The binder covers a surface of helices and loops on a methyltransferase-like protein from Pseudonocardiaceae, where aromatic and aliphatic patches lie among histidines and glutamines. It is a 90-residue minibinder with four helices.

Target: MESIFDALAHGRPLHHGYWAGGYREDAGATPWSDAADQLTDLFIDKAALRPGAHLFDLGCGNGQPVVRAACASGVRVTGITVNAQHLAAATRLANETGLAGSLEFDLVDGAQLPYPDGFFQAAWAMQSVVQIVDQAAAIREVHRILEPGGRFVLGDIITRVRLPEEYAAVWTGTTAHTLNSFTALVSEAGFEILEVTDLTAQTRCMVSWYVDELLRKLDELAGVEPAAVGTYQQRYLGDIAAKHGPGPAQLIAAVAEYRKHPDYARNEESMGFMLLQARKKQS

Starting binder: MSDDDDDEERRRRVNRLFNRAVRIRRRVRRAGDDDDVDAVLIDIANFMLEILKDMDDDDSFLLPFAYYLLIELFKNNEKYQDFFFDLFDD

Predicted complex (target, then binder):
Amino acid sequence: MESIFDALAHGRPLHHGYWAGGYREDAGATPWSDAADQLTDLFIDKAALRPGAHLFDLGCGNGQPVVRAACASGVRVTGITVNAQHLAAATRLANETGLAGSLEFDLVDGAQLPYPDGFFQAAWAMQSVVQIVDQAAAIREVHRILEPGGRFVLGDIITRVRLPEEYAAVWTGTTAHTLNSFTALVSEAGFEILEVTDLTAQTRCMVSWYVDELLRKLDELAGVEPAAVGTYQQRYLGDIAAKHGPGPAQLIAAVAEYRKHPDYARNEESMGFMLLQARKKQS
Amino acid sequence: MSDDDDDEERRRRVNRLFNRAVRIRRRVRRAGDDDDVDAVLIDIANFMLEILKDMDDDDSFLLPFAYYLLIELFKNNEKYQDFFFDLFDD
């Protein structure tokens, strides 16, 4: 009785975590792995998946979300990625979970998809559009390959600070949209917008979650033994460096200092997360 | 006079930081093994600390760039995300 749960426990979705009641209100009660799965479950619900439907995943990552979708809803999934390591991981996961008959993964650039018009009943993009260079072309292709009435669910990071034109002209690729500009991007591809939700308060990226948890532990220590805080932090970062190398340790240290900066609140407010539900019109 | 000089110096600093982000992004896209990724993480960490020095409201568009770089790096190199779970599973 080897279970899908054992496979899921050894890999993690590559997106934000979701806390339906609010990230700050949860106050560390929900483990990261549960929060990551909760975002996947929100997509499954909003895509209105039905047994036997064919779901398209724009940017499948390591395959964890689509395995969960297939188990929960009985859908077939075709997922794409430009990352050969992700393709290999997703393919391995499908084989290990006994879902290779239901899951297909292709190494494909999102700008021109090798699928017929109207081929899929549903589609989603889980934190993947921010990674695409020609986002408009990719979303137009998702619109083309969806059947009329098919649902498209997009969840991604957003920015509240737009790049000045001179810098935007040089910075091509991985750039977050504002909530409004993401909505316009999807609407301009021909989709009917059903709902747009700002999930900033309910979501957190893994690095920020991790540093929040470290700082919470340091605050607890400061309340009991304030003199030990610096030594604890130094030993903790040293243990990370010994196990994972200096890069991860230096990143954690930098994020922790970033969090202490007087302007951090302004930086925190500059980013967010949105969920958009759309539909290909019937006609 | 010093107001004009201060504005020009701040703009040059902003341009240097933006150009640094562009160079780091190139490395993020080329990173193909663990040693490359580790060096890129160090560069991103140092960039984060640098962009907060003497930050002006007009320069706030620089703040998201560190997150853009991290998102791209981790999506391309998933194994570095796994270290977060090792450290809190205790």

All structures and binding effects here are computed, not measured. Each variant is compared with the baseline, the best design so far.

## Variant 1

Binder L70, in helix 3, touches target L251. In helix 4, F84 rests against target M206, V207 and Y210, while D82 has no stable partner. Does binding rise after L70E, D82L and F84R?

No, predicted binding falls sharply, and no reliable pose emerges. Placing charges at two hydrophobic contacts is a likely cause, though the edits cannot be separated.

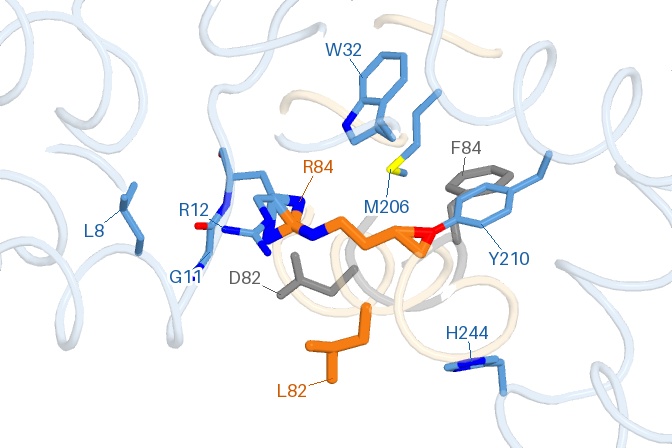
F84R and D82L are shown with target R12, M206 and Y210, with old side chains gray, new ones orange and target residues blue. Here and below, any dashes link polar atoms that lie close in one sampled model; a bond that most other predictions lack is treated as absent in the text.

## Variant 2

Binder M48, in helix 2, meets target V255 and Y258, and loop residue M55 grazes target D263 and R266. Do M48I and M55I bring about stronger binding?

Yes, stronger binding is predicted, and both edits enter the baseline. I48 sits against target A254, while I55 only brushes the surface. The less flexible isoleucine may settle more readily, but either edit could be responsible.

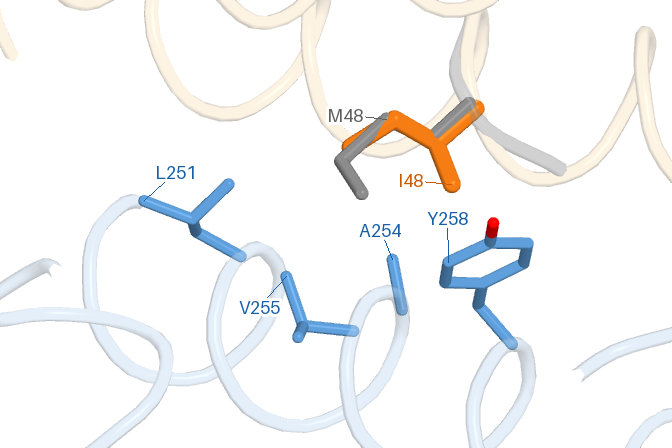
M48I is shown with target A254, V255 and Y258.

## Variant 3

Binder D38, in helix 2, touches target P246 and hydrogen-bonds to the G247 backbone. Which way, if any, does D38N move binding?

Upward: modelled binding improves, and N38 is kept. It retains the bond and lies against target G245, while binder K75 gains a bond to the target's Q127 backbone. A neutral amide, able to donate and accept hydrogen bonds, may suit this stretch of backbone better than a carboxylate.

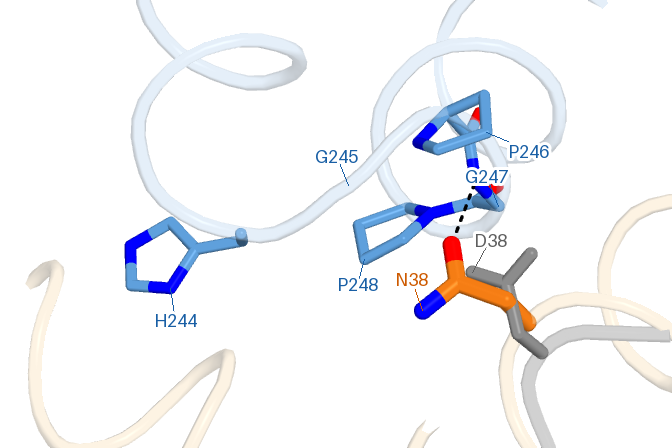
D38N is shown with target G245, P246 and G247.

## Variant 4

Binder I48 touches target A254, and E72, in helix 3, hydrogen-bonds to target T174. Does the I48V, E72D variant bind more tightly than the baseline?

No, computed binding is weaker. Both shorter side chains keep their partners, so their contacts do not explain the decline. A lost hydrogen bond between binder N76 and target N83 may contribute.

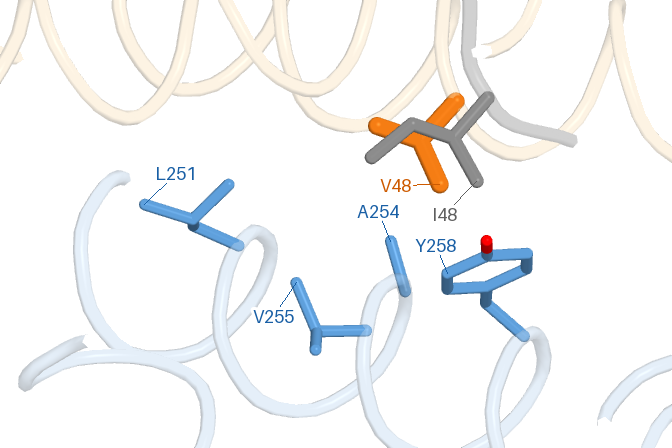
I48V is shown with target L251, A254 and V255.

## Variant 5

Binder P64, early in helix 3, rests on target M271. Does binding rise after P64L?

No, it is predicted to fall. Leucine keeps that contact and adds target L163, but other contacts disappear, including binder I71 with target I157. The extra bulk may disturb packing along the helix.

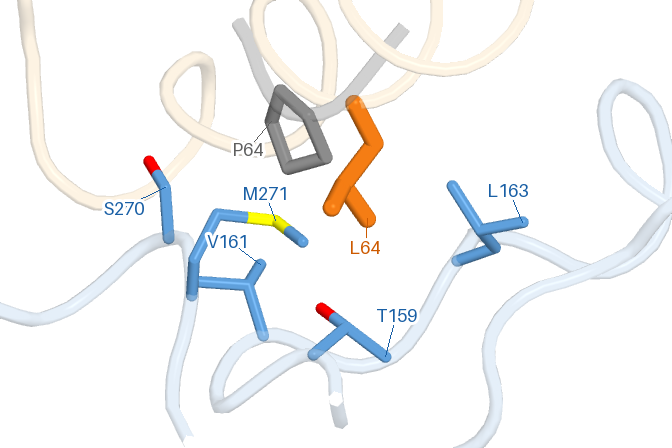
P64L is shown with target L163 and M271.

## Variant 6

Binder R20, in helix 1, and D82 lack stable partners, while P64 touches target M271. Do R20E, P64L and D82E together strengthen binding?

No, predicted binding roughly matches the baseline, which stays. L64 reaches target V161, L163 and M271, and neither glutamate engages the target. The added edits seem to offset the cost of leucine, but the contacts do not show how.

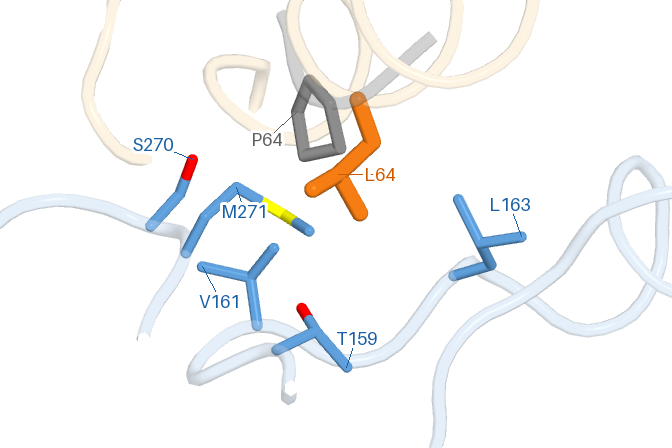
P64L is shown with target V161, L163 and M271.

## Variant 7

In helix 3, binder L69 touches target W171, while K75 meets target L14 and Q131 and bonds to H86 and the Q127 backbone. Binder L87, in helix 4, touches target Y210. In which direction, if any, do L69T, K75R and L87W move binding?

Downward: modelled binding deteriorates greatly. T69 loses target W171, as do binder A21 and V22. R75 loses target Q127 and Q131, and W87 moves to target H244 and P248. Uncovering the target's tryptophan is one plausible cost among several.

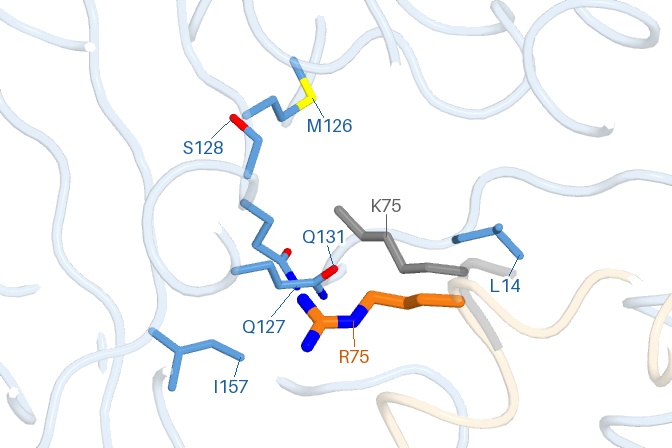
K75R is shown with target L14, Q127 and Q131.

## Variant 8

Binder F18, in helix 1, lies against target Y167, V170 and W171. Does the F18Y variant bind more tightly?

No, computed binding is essentially unchanged, and F18 stays. Tyrosine loses target W171 but holds Y167 and V170, suggesting that the ring preserves enough packing and the hydroxyl adds little.

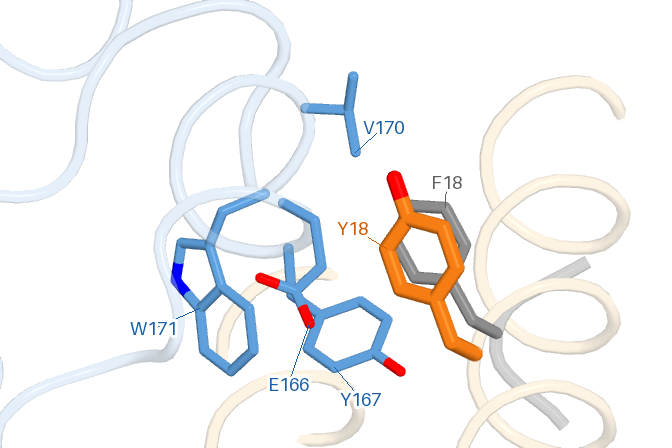
F18Y is shown with target Y167, V170 and W171.

## Variant 9

Binder F84 nestles against target M206, V207 and Y210, and its backbone bonds to that tyrosine. Does binding rise after F84K?

No, predicted binding falls. K84 finds no lasting partner and the binder shifts. This lone edit suggests that the ring is an anchor, which a flexible, charged side chain cannot replace on a hydrophobic patch.

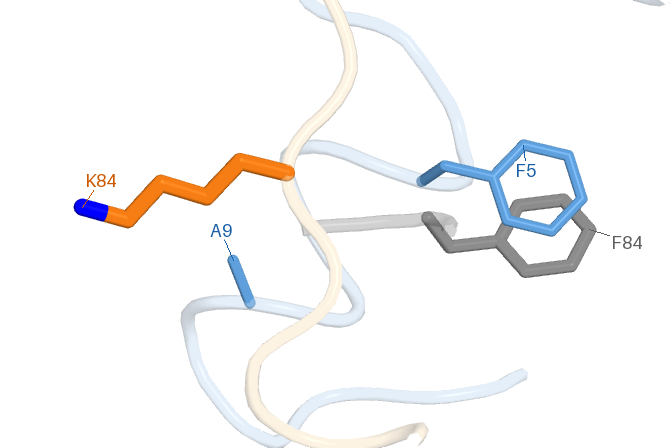
F84K is shown with target F5 and A9, the old binder laid onto the new pose.

## Variant 10

Binder N38 bonds to the target's G247 backbone, E72 bonds to target T174, and Q81, in helix 4, touches target L14. Do N38H, E72Y and Q81F bring about stronger binding?

No, modelled binding weakens greatly, and the binder cannot be placed with confidence. Rings may fit poorly where these polar side chains sat, but no single edit can be blamed.

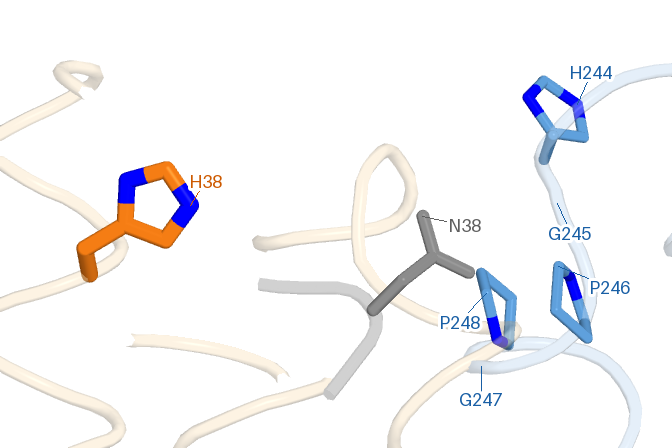
N38H is shown with target G245 and G247, the variant laid onto the earlier design's pose.

## Variant 11

In helix 2, binder I42 touches target P246 and Q250, and L52 meets target E257, Y258 and H261. Binder F85, in helix 4, covers target G11, R12 and M206. How, if at all, do I42H, L52Y and F85E change binding?

Predicted binding drops steeply. H42 bonds to target Q250 but loses P246, Y52 loses target E257 and a backbone bond to H261, and E85 retains only target R12. The lost packing probably outweighs the new hydrogen bond.

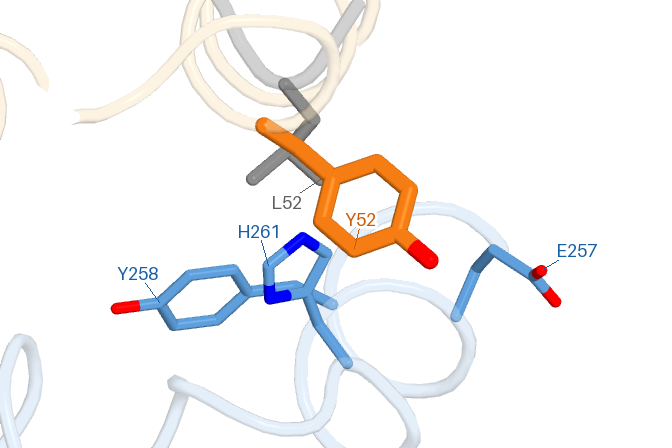
L52Y is shown with target E257, Y258 and H261.

## Variant 12

Binder K75 lies along target L14 and Q131 and bonds to H86 and the Q127 backbone. Does the K75F variant bind more tightly?

No, binding is expected to be weaker. F75 touches target Q127 and Q131, and its backbone bonds to target N83 and H86, but the Q127 bond is gone. Arginine also lost that bond, so lysine's reach and amino group may suit this polar site.

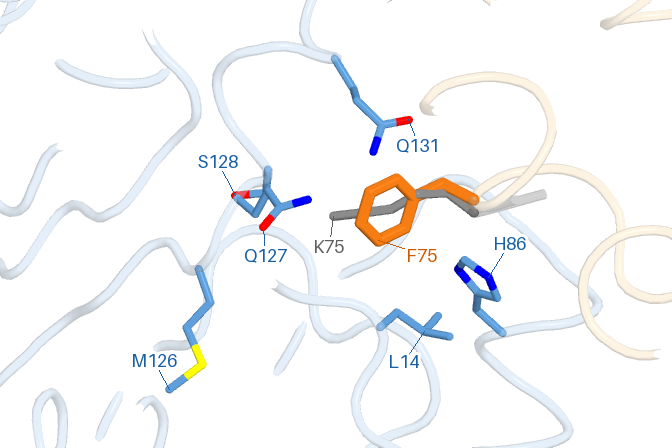
K75F is shown with target H86, Q127 and Q131.

## Variant 13

Binder R11, in helix 1, has no stable partner. F84 touches target M206, V207 and Y210, and F85 touches target G11, R12 and M206. Does binding rise after R11Y, F84E and F85V?

No, computed binding falls sharply and the pose moves. Y11 only grazes target Y167, E84 skims target Q131, and V85 disengages. A charge at position 84 again seems costly, perhaps compounded by removing the neighboring ring.

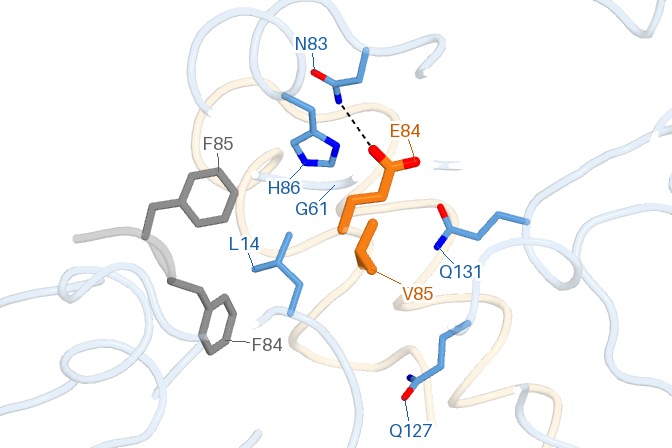
F84E and F85V are shown with target L14, Q127 and Q131, the old binder laid onto the new pose.

## Variant 14

Binder Y67, in helix 3, bonds to target H16 and touches I157 and M271. In helix 4, binder F83 meets target H244 and P248, and L87 meets target Y210. Do Y67F, F83I and L87I strengthen binding?

Yes, stronger binding is predicted, and all three are kept. F67 gives up the hydrogen bond and lies against target V255, Y258 and M271. I83 keeps the same partners, and I87 moves to target I240 and H244. Removing the hydroxyl may let the ring settle among nonpolar neighbors, though the isoleucines could equally explain the gain.

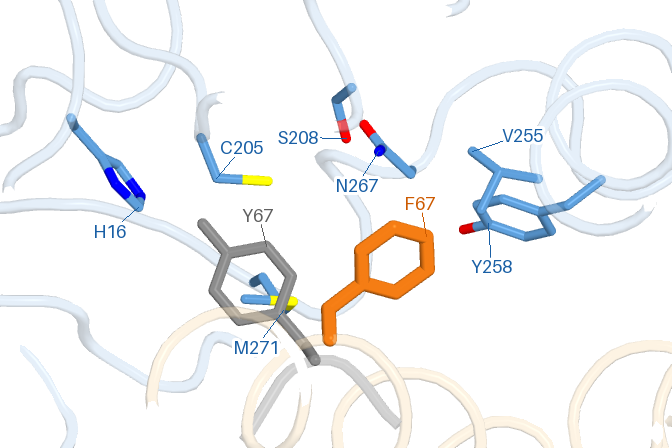
Y67F is shown with target H16, V255, Y258 and M271.

## What this target wants

The best design overall carries D38N, M48I, M55I, Y67F, F83I and L87I. It is predicted to bind far better than the start, with a confidently modelled interface.

Final binder: MSDDDDDEERRRRVNRLFNRAVRIRRRVRRAGDDDDVNAVLIDIANFILEILKDIDDDDSFLLPFAFYLLIELFKNNEKYQDIFFDIFDD

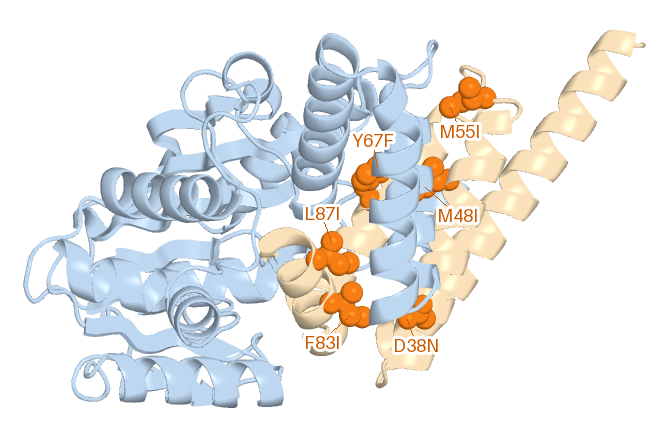
The final complex is shown with the target pale blue, the binder pale orange and side chains that differ from the start as orange spheres.

The predictions favor a broad hydrophobic face. The best-supported anchor is binder F84, which ends up against target M206, P248, L251 and I252. Binder F18, V22, F65 and L69 surround target W171, with tyrosine tolerated at 18. Binder I48, L52 and F67 cover the target helix bearing A254 and Y258, and I83 and I87 meet target H244. The choices at 48, 55, 67, 83 and 87 are supported only in combination.

At the polar sites, the predictions favor asparagine at binder position 38 and lysine at 75, both bonding to target backbone. They disfavor either charge at 84, phenylalanine at 75, leucine at 64 on its own, and combined edits that make hydrophobic contacts polar or replace several polar side chains with rings.